# Mutational analysis of a nanobody against a bacterial thioesterase domain-containing protein

The target was a bacterial thioesterase domain-containing protein.

Target sequence: MPATDFVDDLGIQPRGFIDGNYVIELEINPRHLNVGGIVHGGVICSLLDTALARSFFYALPGKQLSAATLEMKVNFLGSAKEGILKASGRVVNRTKRTAYVEGLVENGQGRVLARGSATMMLFEESRVR

Starting nanobody, numbered sequentially along the chain: QVQLQESGGGLVQAGGSLRLSCAASGRTLFLAVMGWFRQAPGKEREFVAAISFFGGVKKYVDSVKGRFTISRDNSKNTVYLEMNSLKPEDTAVYYCGAAENDLDAFERGEPDFYWGQGTQVTVSS

Predicted structure:
């Protein structure tokens, strides 16, 4: 098999930039649920981490650079059992090597399930540490 | 804090069209719901339309369905109401509103939302 990452294995599907916000989707299935029958908080965190990081990384022009999440905060505001979840992130502010990003996860009925923010750091791939 | 600024109101003849705009500003601008209410003289404020953050859910009061279209541009944090086939009963002050998390609560007109100052729409015969 070609290389598959955690994001692909969860079933997260990219939709690209829409109105300046990076968008991803996930169709809920039983493997995403916790023992109580609702979407696992870890899945929600994975949606946010992916949306937040890609909103920064895929918007970068120029050099080969790596990006890392330094800090992420998640507020869980609702639950879901089924349907399609959408997540989006965008850069709120940036410096030369950092960015503050914000995002949310919404169900198919216009209810926010979680909000998140993160500090992202940019590294040059070939630089000495 | 979120601040909402409406524009696009005015006087129009029956059968005409107007496009309202409302821009949101503030440091955290992921507004899950944006929409419109209106208030005619001597009447209570009524729900007109709302749209979810991703645009997949749009709701309208029955009296405007097929005539009004709500949309949003998240790159500008702006919601629009395109009003076609306007009738004299559409005359009202139109208020932009926003809610952080819950479109159904917004539709019910719950009081803990952000509101603009309103823009007058007057439809003459």

All structures and outcomes reported here came from computation, not measurement.

## L31Q

The CDR1 mutation L31Q gave a predicted loss relative to the starting design, which remained the parent sequence. Binder L31 had only grazed target R115, yet the glutamine variant could not be placed reliably on the target. So faint a contact did not explain the loss.

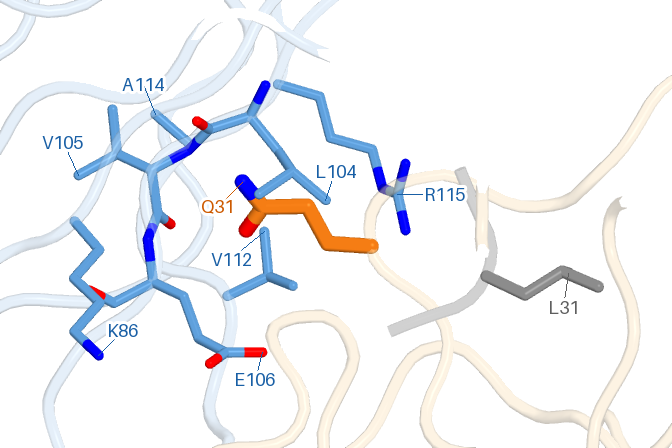
L31Q overlaid on the parent pose near target L104, V112 and R115, with the old side chain gray, the new one orange and target residues blue. The close-ups each come from a single predicted structure, whose polar contacts are dashed; the description keeps to bonds found in a majority of the models.

## F54L

In CDR2, F54L was predicted to diminish binding. The phenylalanine had rested against target V23, K86, A87, S88, L104 and E106, whereas leucine yielded no dependable complex. In this parent sequence, the smaller side chain may have covered too little of these strands.

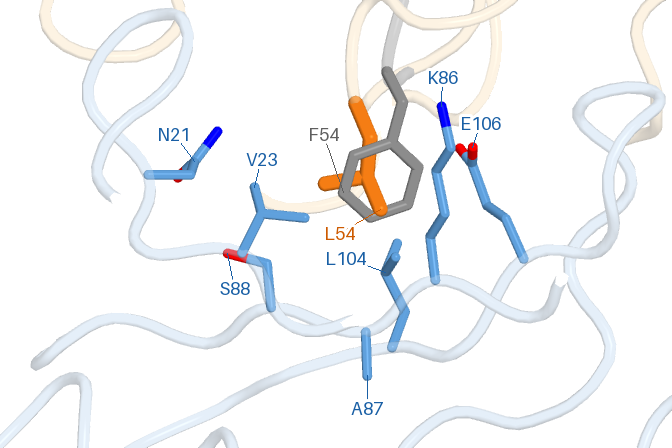
F54L beside target V23, K86, A87, S88, L104 and E106.

## A32Q, F53R, V57T and N101L

Combining A32Q, F53R, V57T and N101L produced a poorer predicted binder, with an uncertain orientation on the target. Binder A32 had made only marginal contacts, but F53 had lain against target L104, V57 against target Q109, and N101 had hydrogen-bonded to target V112 and R115. Losing nonpolar packing or the asparagine amide could have mattered, although no mutation could be singled out.

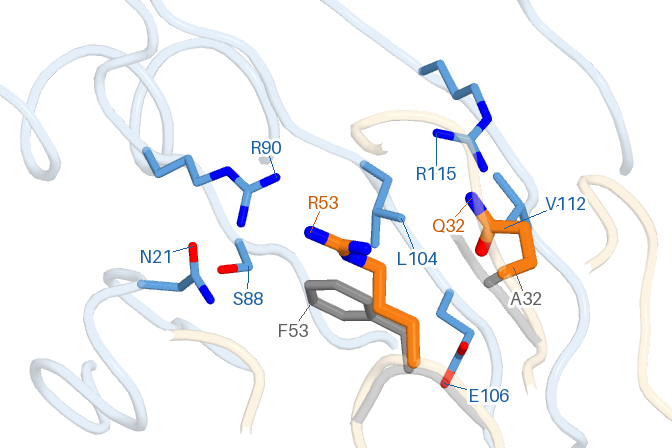
F53R and A32Q overlaid on the parent pose near target R90, L104, E106 and R115.

## F30D, V33A, F54P and N101E

The variant carrying F30D, V33A, F54P and N101E was predicted to be deleterious, and no convincing binding mode emerged. Binder F30 had covered target G89, R90 and E102 through L104, while V33 had only brushed target G110. Aspartate would put a negative charge near target E102, a plausible cost, but the binder's F54 ring and N101 amide were removed at the same time.

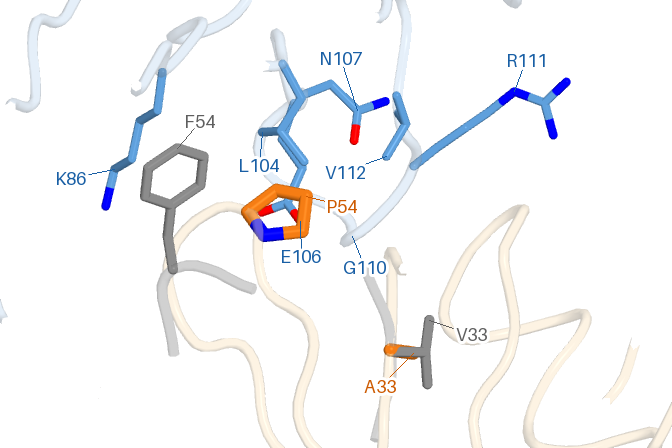
F54P and V33A overlaid on the parent pose near target K86, L104, E106 and G110.

## S52T

A predicted loss followed S52T in CDR2. The serine had lightly touched target E106 and G110, and the threonine variant found no well-defined position. Its added methyl group may have crowded the loop, but the contacts did not establish this.

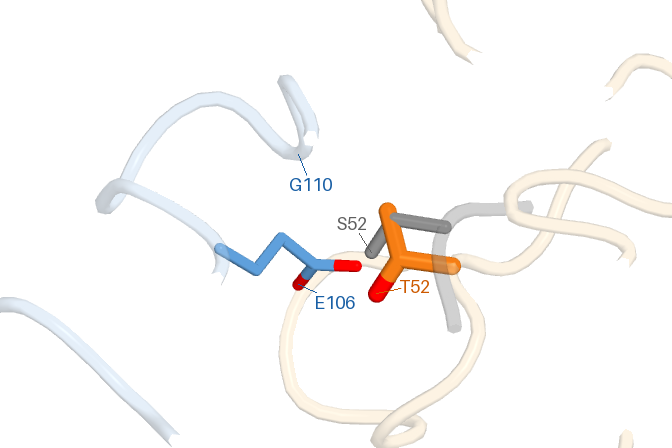
S52T beside target E106 and G110.

## T28P

T28P in CDR1 was predicted to be damaging and left the complex unresolved. The threonine had held no consistent contact with the target, so the cause may have been conformational, as proline restricts the backbone and removes an amide hydrogen.

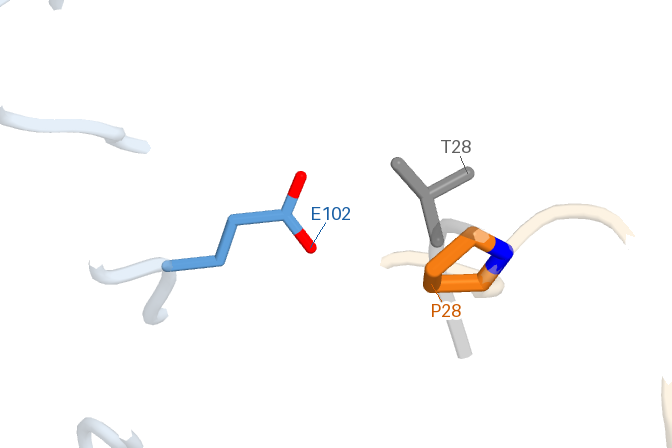
T28P overlaid on the parent pose near target E102.

## A32I

With A32I, the nanobody was a poorer predicted binder, and the starting design stayed the parent sequence. The alanine had skimmed target E106, V112 and R115, whereas the variant had no reliable placement. Isoleucine branches close to the backbone, which may have suited this CDR1 position poorly.

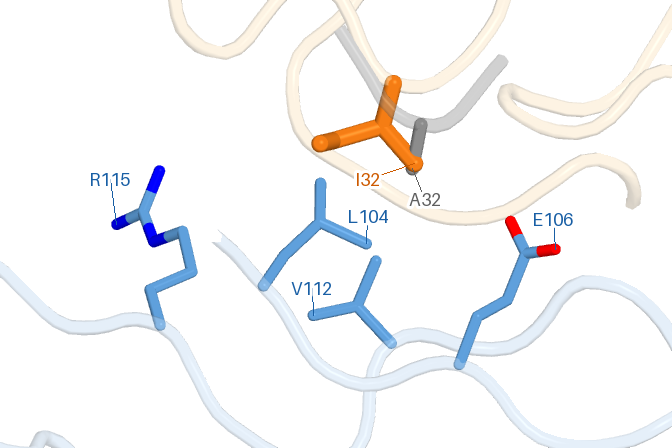
A32I beside target L104, E106, V112 and R115.

## F30W, F53A, G56S and D104R

Together, F30W, F53A, G56S and D104R were predicted to boost binding, and this variant became the parent sequence. Binder W30 kept the phenylalanine's contacts, extended to target S88 and added a backbone hydrogen bond with target E102. A53 gave up the former ring's packing against target L104 and a backbone hydrogen bond with target E106, retaining only glancing contacts.

Two previously unengaged binder positions now reached the target: S56 settled against K86, and R104 just touched Q109. Framework D73 no longer lay close to the like-charged target D19, and binder S75 stopped packing there. The broader indole and reduced charge repulsion may both have helped, but the four contributions were not separated.

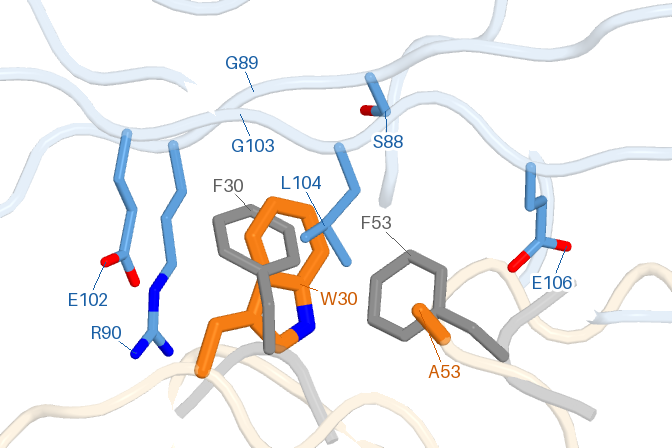
F30W and F53A beside target S88, G89, R90, E102, L104 and E106.

## T28S, F54L, N101Y and L103Y

The combination of T28S, F54L, N101Y and L103Y was predicted to diminish binding and was discarded. Binder S28 lost a backbone hydrogen bond to target R90 that threonine had formed in the new parent sequence. Y101 met target L77 in place of the asparagine's bonds to V112 and R115, and Y103 lost the leucine's light touch on target Q109 and G110.

In CDR2, L54 released target V23 but gained a backbone hydrogen bond with E106, while binder S52 and A53 added packing. Disengagement of CDR3 was therefore a plausible, though unisolated, cause.

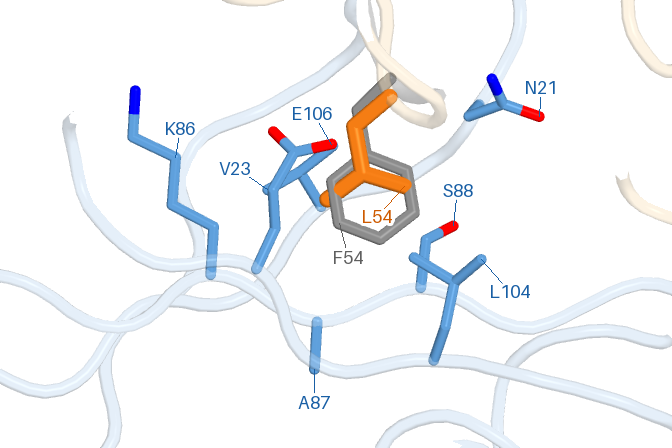
F54L within the combined variant, beside target V23, K86, S88, L104 and E106.

## F54L in the W30 background

On its own, F54L was predicted to be beneficial in this parent sequence and was carried forward. The leucine retained target K86, A87, S88, L104 and E106, lost V23, and added a backbone hydrogen bond with E106. Binder L31 now engaged target L104 and R115, and S52 rested against target G110. In exchange, binder W30 left target S88 and framework N77 lost its hydrogen bond to target R90.

The same mutation had been a predicted loss in the starting design, so its effect depended on context. Neighbouring A53 and S56 may have allowed CDR2 to settle differently. The result also implicated the other three mutations in the preceding variant's loss.

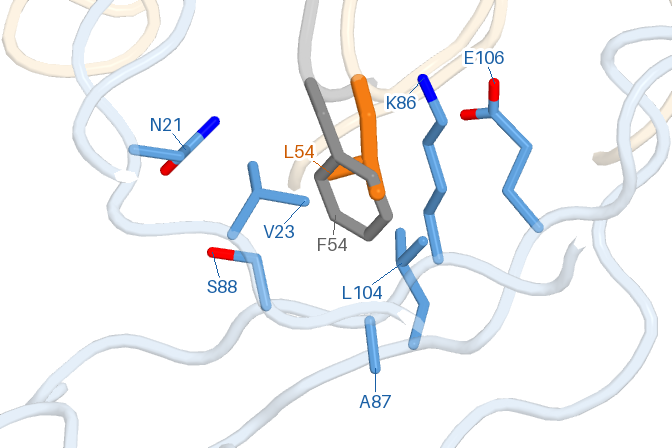
F54L beside target K86, A87, S88, L104 and E106.

## L103F

L103F in CDR3 was predicted to be neutral and was not retained. Leucine had only grazed target Q109 and G110, while phenylalanine lay against G110. That extra packing was apparently insufficient to matter.

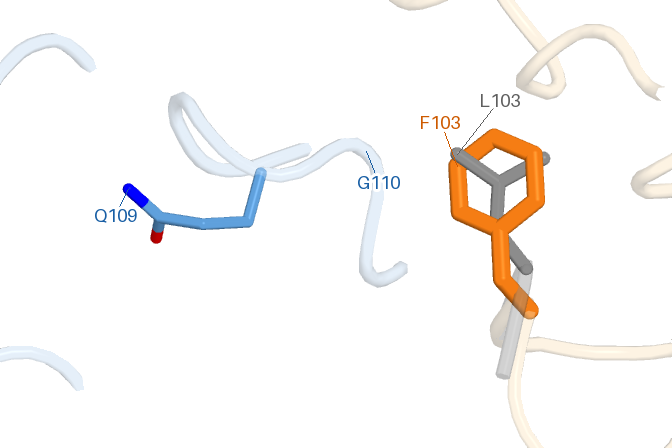
L103F beside target Q109 and G110.

## L103I

A predicted gain came from L103I, which entered the parent sequence. Isoleucine also lay against target G110, but additionally formed a hydrogen bond with it between the two backbones. Binder W30 regained target S88. Since β-branched residues favor extended conformations, isoleucine may have aligned CDR3 for a bond that neither leucine nor phenylalanine made.

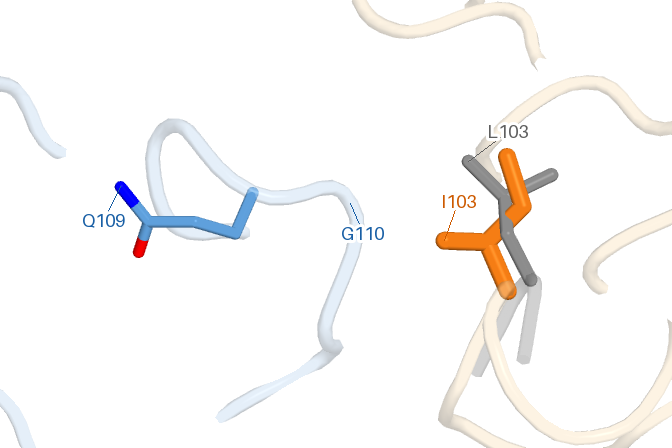
L103I beside target Q109 and G110.

## L29F, W30I and A53F

Introducing L29F, W30I and A53F caused a large predicted loss, with no credible complex, and the parent sequence was kept. Binder L29 had leaned on target R115, A53 on target L104, and W30 had spanned target S88 through R90 and E102 through L104. Isoleucine probably could not replace the flat indole, although the two new rings might also have crowded the interface.

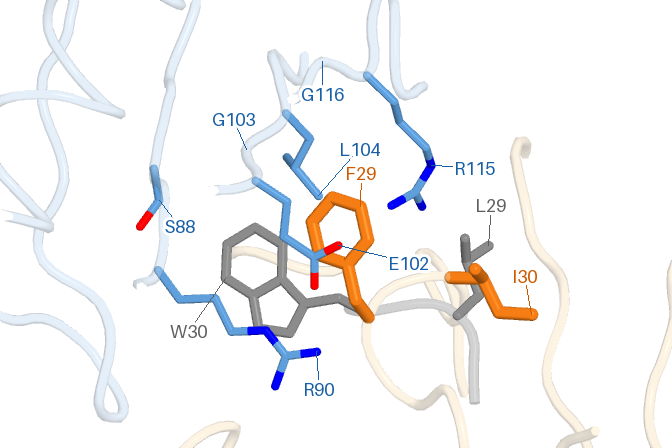
W30I and L29F overlaid on the parent pose near target S88, R90, L104 and R115.

## W30L, L31Q, V33S and R104Y

W30L, L31Q, V33S and R104Y were jointly predicted to be strongly damaging and were rejected. The variant could not be positioned with any certainty. Besides the indole, it lacked binder L31, which had contacted target L104 and R115, and V33, which had brushed target G110. Any relief from removing binder R104 near the like-charged target R111 was presumably outweighed by lost nonpolar surface in CDR1.

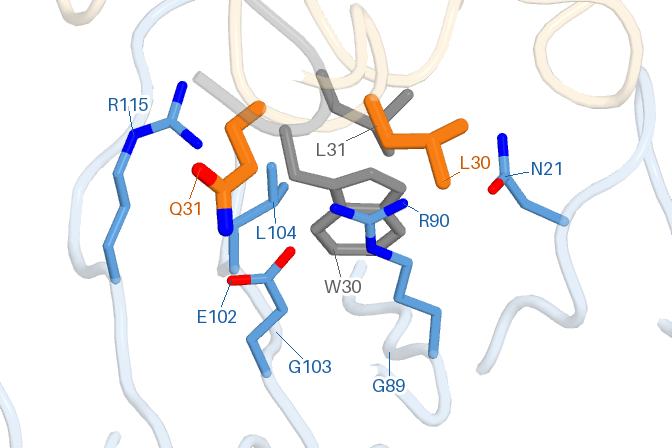
W30L and L31Q overlaid on the parent pose near target G89, R90, L104 and R115.

## A32Y, F106V and F113L

The variant with A32Y, F106V and F113L was a far better predicted binder, and all three mutations were kept. None of the new residues contacted the target consistently: Y32 lost alanine's faint touch on target R115, and both CDR3 positions remained unengaged. Binder W30 gained packing against target N21 but lost its backbone hydrogen bond to R115, while framework N74 hydrogen-bonded to target N21.

These modest shifts did not account for so large a gain. The mutations may have repacked the nanobody's own loops, but their individual roles were unknown.

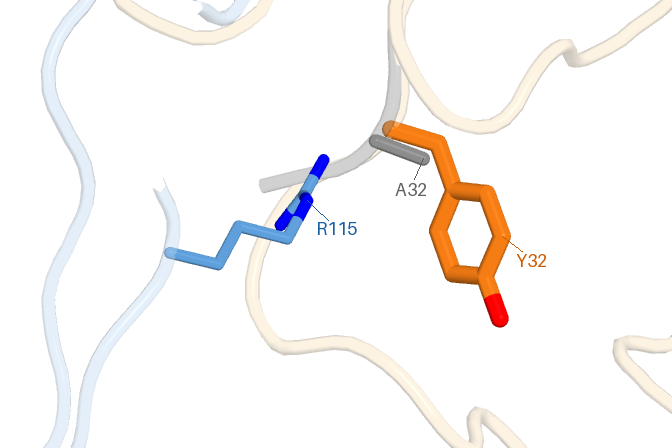
A32Y shown with target R115.

## The resulting design and the target's preferences

This last variant was the best overall and a far better predicted binder than the starting design, with a confidently modelled interface. It carried F30W, A32Y, F53A, F54L, G56S, L103I, D104R, F106V and F113L.

Final sequence: QVQLQESGGGLVQAGGSLRLSCAASGRTLWLYVMGWFRQAPGKEREFVAAISALGSVKKYVDSVKGRFTISRDNSKNTVYLEMNSLKPEDTAVYYCGAAENDIRAVERGEPDLYWGQGTQVTVSS

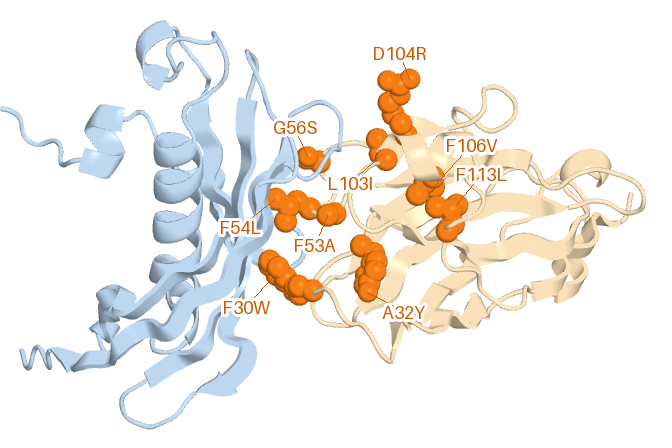
The final complex, with the target pale blue, the binder pale orange and side chains that differ from the start as orange spheres.

The predictions favored nonpolar coverage of the target strands around L104. On the binder, this meant a broad aromatic at position 30, flanked by L29 and L31, and leucine at 54 once W30, A53, S56 and R104 were present. Small polar S52 and S56 supplied hydrogen bonds to target E106. Along the target's Q109 to V112 loop, the models favored backbone pairing through binder N101 and a β-branched I103, with the asparagine also bonding to target R115.

The predictions disfavored the single mutations T28P, L31Q, A32I and S52T in the starting design, as well as every combination that removed the aromatic ring at binder position 30 or replaced N101. Bulk at position 32 was not itself excluded, since the most favored design paired Y32 with V106 and L113, all without consistent target contact.